# Tuning a minibinder against a DUF465 protein

Our target was a DUF465 domain-containing protein from Caulobacterales.

Target sequence: MDKAELNRVVERHKAEHEALNERLEALRSGKLHVGSRADDGSVQDETHVHISELERLKQWLAENVARYEALLGA

Starting minibinder: MPEPLTEEEKERLAREVAEEAGLPTSVRMDAELGFLWHYFLQDEDGNEVAVALVDEDGTVLLADAETREILAYRPPPR

In silico complex, binder last:
Amino acid sequence: MDKAELNRVVERHKAEHEALNERLEALRSGKLHVGSRADDGSVQDETHVHISELERLKQWLAENVARYEALLGA
Amino acid sequence: MPEPLTEEEKERLAREVAEEAGLPTSVRMDAELGFLWHYFLQDEDGNEVAVALVDEDGTVLLADAETREILAYRPPPR
């Protein structure tokens, strides 16, 4: 993988990080909910679980960006 | 515009890249991230060893779960 490809990877990570921020804002503000339907027909609200997962993935993207930008700048 | 990849196609790409890298191909997918789909590669004990990142164009980046070292990269097919 060359530096142009790595720079593209960084750009894609940053774009996804931005999209995650928007999605997290929608989930936290109540504009968006995530749920599942149980076998008994009840709806289970999984919004909090989804928020936690997205926060973890957002951190992973930021850590990747930091590492890959260091490689590009070194 | 290229055709969007299906979830099955994205998972298959992640497995192919993992196999080429010699990693376990027991895959746990969760990818509600918009443009980059994350596939968590787990060993037999359920430990996450790597993450495959699949972009909309079929680009695959395989990264170590702890260090984020790039283990494999597959450029987009076109």

Every structure and binding effect here was predicted by computation, and none was measured.

## 1. Positions 55, 65, 68 and 70

The first binder mutant carried tryptophan in place of Asp55 and Ile70, leucine in place of Ala65, and aspartate in place of Arg68. Predicted affinity fell sharply, so the starting design remained the parent.

Asp55 had formed a salt bridge with target Arg12, and Arg68 another with target Glu63. Removing one charge and reversing the other plausibly hurt, but the mutant could not be placed reliably on the target.

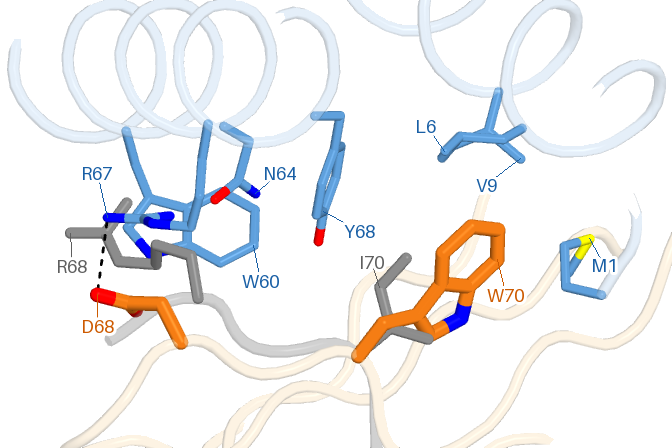
Aspartate in place of Arg68 and tryptophan in place of Ile70, near target Met1, Trp60 and Tyr68, with old side chains gray, new ones orange and target residues blue. Each close-up shows one of several predicted models, with close polar atoms joined by dashes; the text follows the consensus of the predictions, so the two can differ.

## 2. Positions 61, 66 and 68

Next came tyrosine in place of binder Leu61, aspartate in place of Glu66, and histidine in place of Arg68. This mutant was expected to be a weaker binder and was dropped.

Leu61 had rested against target Tyr68, and Arg68 against target Trp60 and Arg67. That patch may have been disturbed, though the new geometry was too uncertain to tell.

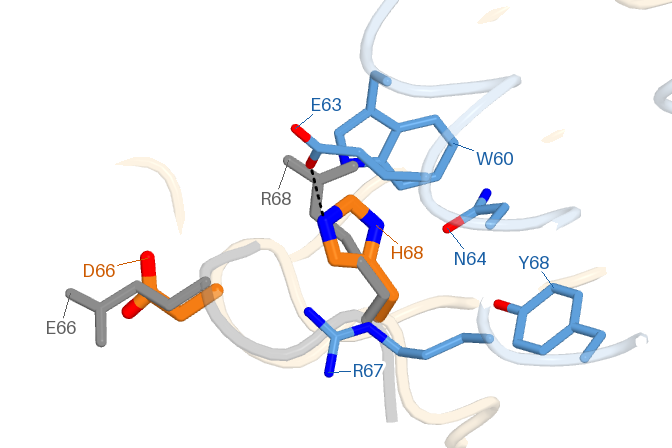
Histidine in place of Arg68 and aspartate in place of Glu66, with target Trp60, Glu63 and Arg67.

## 3. Positions 30, 36, 53 and 68

Here we had arginine in place of Asp30, tyrosine in place of Leu36, histidine in place of Leu53, and glutamine in place of Arg68. Predicted affinity fell steeply, and the parent stayed.

Leu36 had leaned on target Arg12 and Glu16, and Leu53 on target His13. More polar rings may have fitted poorly, and glutamine could not keep arginine's salt bridge, but no dependable complex emerged.

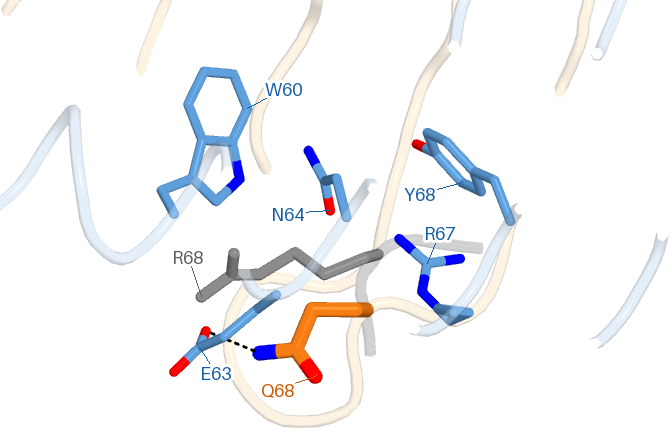
Glutamine in place of Arg68, with target Trp60, Glu63 and Arg67.

## 4. Positions 38 and 68

With phenylalanine in place of His38 and histidine in place of Arg68, predicted affinity rose, giving us a new parent.

On the second strand, His38 had touched target Leu57. Phe38 also reached target Glu16 and Leu61, a sensible setting for a nonpolar ring. His68 traded the salt bridge for hydrogen bonds to target Glu63 and Asn64, while still engaging Trp60. Notice that this histidine also appeared in the second mutant: its own effect was never isolated.

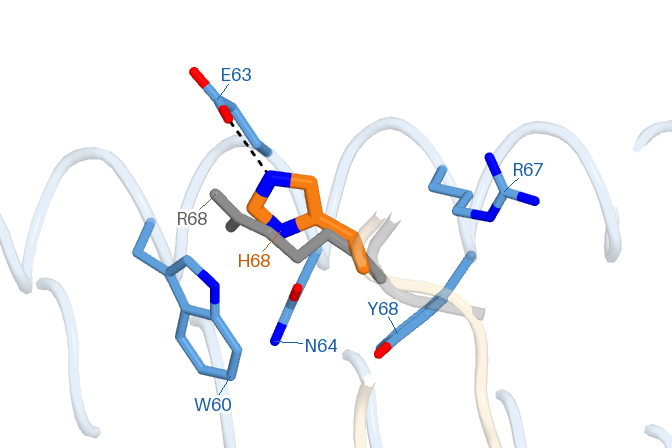
Histidine in place of Arg68, with target Trp60, Glu63 and Asn64.

## 5. Positions 28, 29, 35 and 64

This mutant had serine in place of Arg28 and Asp64, arginine in place of Met29, and tyrosine in place of Phe35. It was expected to be a stronger binder and became the parent.

On the first strand, Arg28 had sat near target Arg56, so serine may have relieved charge repulsion. Tyr35 kept phenylalanine's contacts, Arg29 found no lasting partner, and position 64 still only brushed target Trp60.

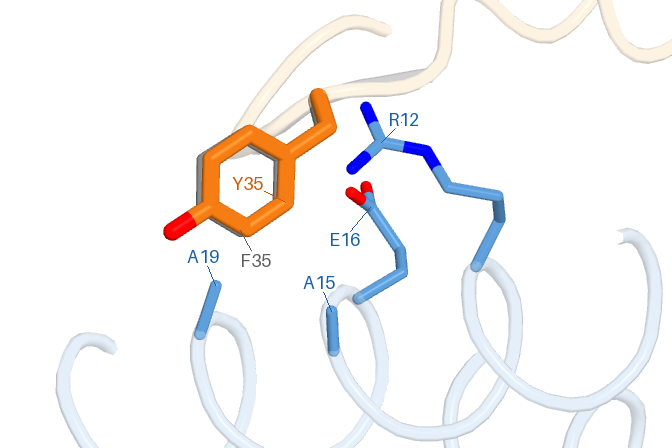
Tyrosine in place of Phe35, with target Arg12, Ala15 and Glu16.

## 6. Positions 35, 36 and 38

Then came serine in place of Tyr35, arginine in place of Leu36, and valine in place of Phe38. A large fall in predicted affinity ruled them out.

All three original residues had gathered around target Glu16. Losing two rings probably cost packing, and Arg36 may have repelled target Arg12, although the mutant's placement was unresolved.

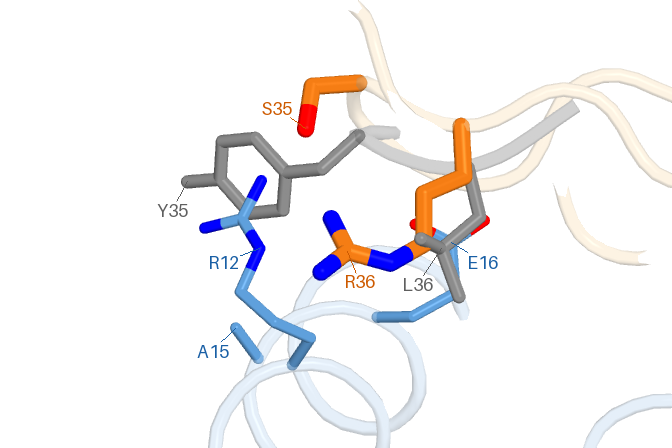
Arginine in place of Leu36 and serine in place of Tyr35, overlaid on the parent's pose beside target Arg12, Ala15 and Glu16.

## 7. Positions 40, 53 and 64

What about glycine in place of Phe40, histidine in place of Leu53, and asparagine in place of Ser64? The mutant was expected to be a far weaker binder, so the parent stood.

No trustworthy arrangement was found. Histidine may have spoiled Leu53's nonpolar contact with target Trp60. Phe40 had only grazed target Leu57, but glycine could have destabilized the binder's second strand.

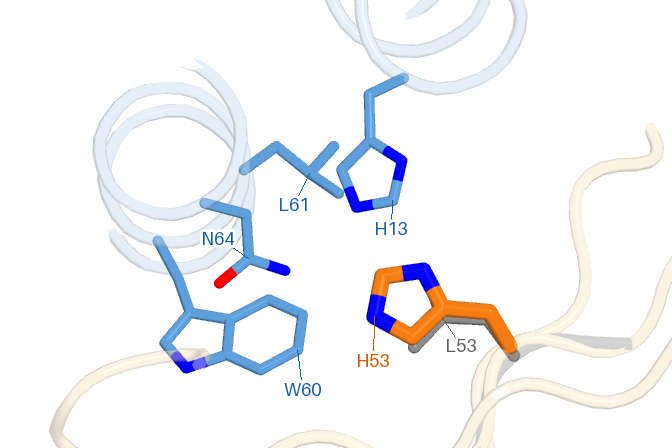
Histidine in place of Leu53, overlaid on the parent's pose near target His13 and Trp60.

## 8. Positions 33, 34, 53 and 75

The next mutant combined glutamate in place of Leu33, arginine in place of Gly34, alanine in place of Leu53, and lysine in place of Pro75. Predicted affinity plunged, and none was kept.

Leu33 had lain against target Leu20 and Leu54, unfriendly neighbors for a charge, and alanine offered target Trp60 less surface. Without a reliable complex, both explanations remained guesses.

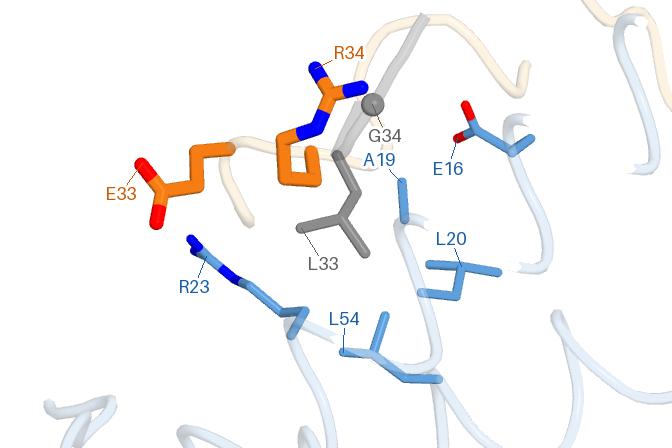
Glutamate in place of Leu33 and arginine in place of Gly34, overlaid on the parent's pose near target Glu16, Leu20 and Leu54.

## 9. Positions 33, 34 and 59

Glycine in place of Leu33, threonine in place of Gly34, and alanine in place of Thr59 together raised predicted affinity. All three were carried forward.

The local contacts did not explain this. Gly33 gave up leucine's packing, Thr34 kept the backbone hydrogen bond to target Glu16, and position 59 stayed out of contact. Perhaps the loop resettled: binder Leu36 now packed against target Arg12 instead of Tyr35 doing so, and binder Asp57 gained a salt bridge to that arginine.

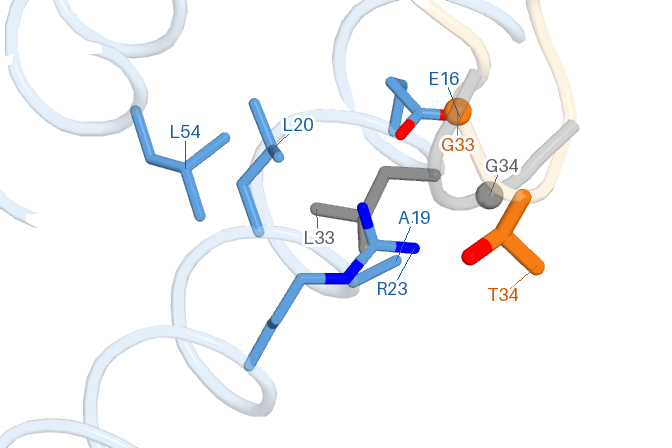
Glycine in place of Leu33 and threonine in place of Gly34, with target Glu16, Leu20 and Arg23.

## 10. Positions 31, 36, 38 and 55

We then saw serine in place of Ala31, phenylalanine in place of Leu36, tyrosine in place of Phe38, and asparagine in place of Asp55. Predicted affinity fell, leaving the parent unchanged.

Phe36 touched more of the target but lost the backbone hydrogen bond to its Glu16. Tyr38 bonded to that glutamate but left target Leu61, and Asn55 lost the salt bridge to target Arg12. The new contacts apparently did not cover the losses.

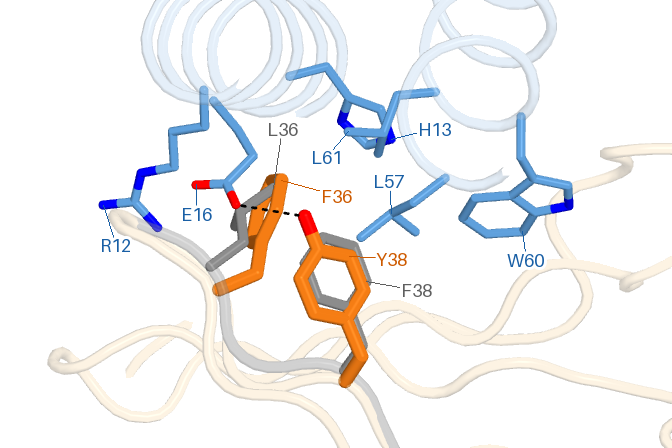
Phenylalanine in place of Leu36 and tyrosine in place of Phe38, with target Arg12, Glu16 and Leu61.

## 11. Positions 34 and 65

With asparagine in place of Thr34 and tyrosine in place of Ala65, the design was expected to be a much weaker binder. It was set aside.

Tyr65 added packing against target Trp60, but binder residues 34 and 35 both lost their backbone hydrogen bonds to target Glu16. A displaced loop probably outweighed the extra aromatic contact, though either mutation could have caused the shift.

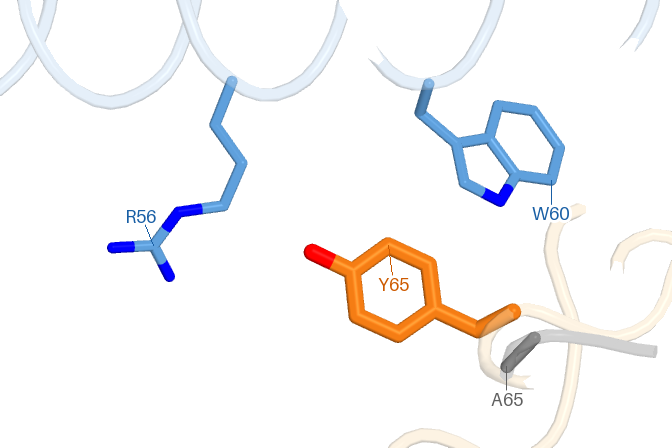
Tyrosine in place of Ala65, with target Arg56 and Trp60.

## 12. Positions 23, 31 and 58

This mutant brought valine in place of Leu23, isoleucine in place of Ala31, and alanine in place of Gly58. Predicted affinity rose, and it took over as parent.

Ala31 had scarcely reached target Leu57, whereas the larger isoleucine settled against both Leu57 and Glu53. Along the same strand, binder Arg29 gained a salt bridge to that glutamate. Better filling was a likely reason, though the other mutations, neither in steady contact, could have acted through the fold.

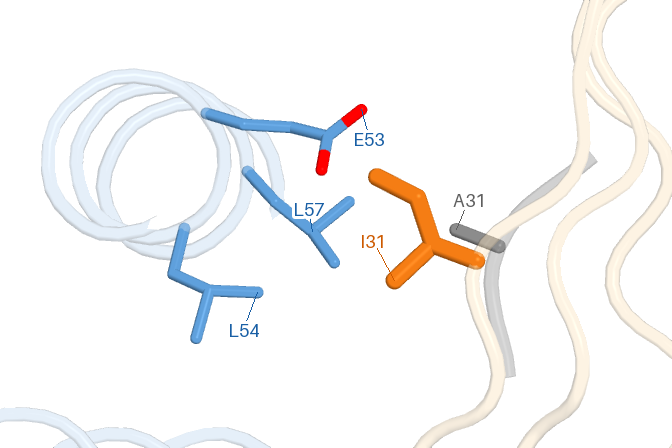
Isoleucine in place of Ala31, with target Glu53, Leu54 and Leu57.

## 13. Positions 32, 35, 63 and 77

Next were proline in place of Glu32, lysine in place of Tyr35, arginine in place of Ala63, and glutamine in place of Pro77. Predicted affinity dropped far below that of the parent, which was retained.

Pro32 lost the backbone hydrogen bond to target Arg23, and Lys35 lost the ring's packing against target Ala15 and Ala19. Arg63 gained a hydrogen bond to target Asn64 but approached the like-charged Arg67. Any of these costs could have contributed.

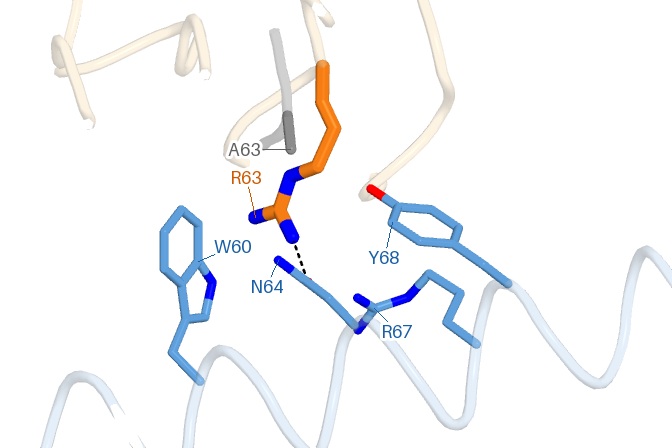
Arginine in place of Ala63, with target Trp60, Asn64 and Arg67.

## 14. Positions 57 and 66

Glutamate in place of Asp57 and aspartate in place of Glu66 left predicted affinity about the same, and the parent stayed.

The longer Glu57 paired with target Arg8 as well as Arg12, while position 66 still had no steady partner. An exposed salt bridge often adds little, because water competes for both charges, and that may have applied here.

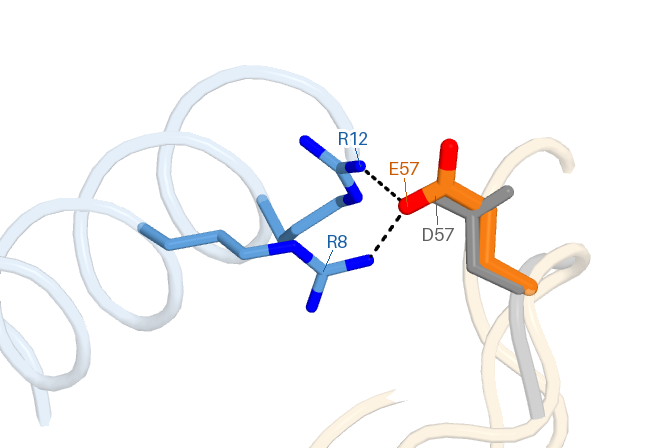
Glutamate in place of Asp57, with target Arg8 and Arg12.

## 15. Positions 37 and 39

A mutant with tyrosine in place of Trp37 and phenylalanine in place of Tyr39 was expected to bind about as well as the parent. It was not adopted.

Neither position held a target contact before or after. Side chains alternate along a strand, so these neighbors of Phe38 probably faced away.

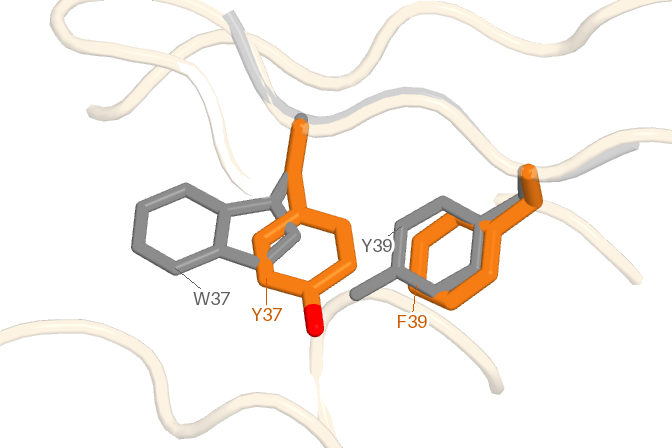
Tyrosine in place of Trp37 and phenylalanine in place of Tyr39, with no target residue near enough to draw.

## 16. Positions 31, 51 and 75

Here the binder had asparagine in place of Ile31, tyrosine in place of Val51, and lysine in place of Pro75. Predicted affinity fell heavily, and the parent stood.

Polar Asn31 kept target Leu57 but lost Glu53, and the neighboring Arg29 salt bridge and Glu32 backbone hydrogen bond vanished. The binder's first strand seemed to have loosened, despite Tyr51 bonding to target Tyr68 and Lys75 meeting target Glu5.

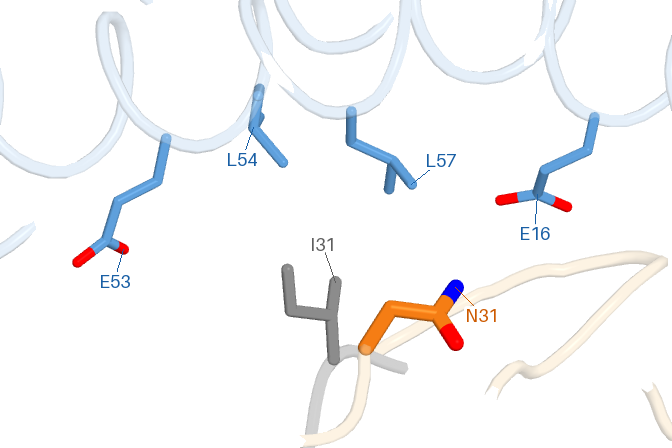
Asparagine in place of Ile31, with target Glu53 and Leu57.

## What the predictions favored

The best design was the twelfth mutant, expected to be a far stronger binder than the start. It accumulated the mutations of mutants 4, 5, 9 and 12.

Final sequence: MPEPLTEEEKERLAREVAEEAGVPTSVSRDIEGTYLWFYFLQDEDGNEVAVALVDEDAAVLLASAETHEILAYRPPPR

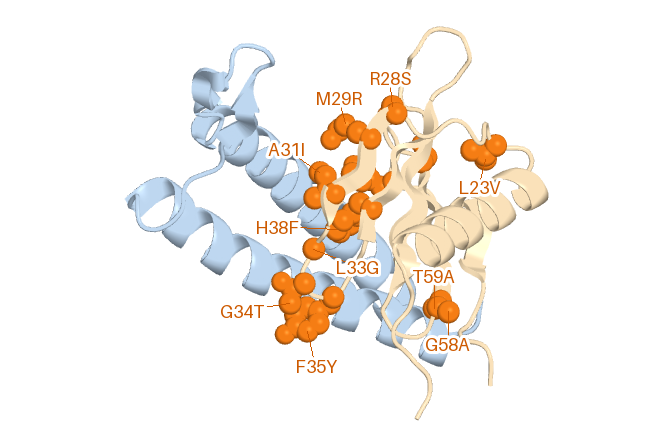
The final complex, with the target pale blue, the binder pale orange and side chains that differ from the start as orange spheres.

So what did this target want? The predictions favored a binder loop, Thr34 through Leu36, that offered its backbone to target Glu16, with an aromatic ring at 35 over target Ala15 and Ala19. They favored nonpolar Ile31 and Phe38 against target Leu57, and compact Val51, Leu53 and Ala63 around target Trp60, where binder His68 added hydrogen bonding. Binder Ile70 and Tyr73 covered target Met1. Charges were complementary: binder Asp55 and Asp57 faced target Arg12, and binder Arg29 faced target Glu53.

The predictions disfavored mutants that broke the loop's backbone bonds, put polar residues at 31 or 53, or brought positive charge near the target's arginines. Extra contacts alone were no guarantee. And because the mutations always came in groups, each preference for a single position remained an inference.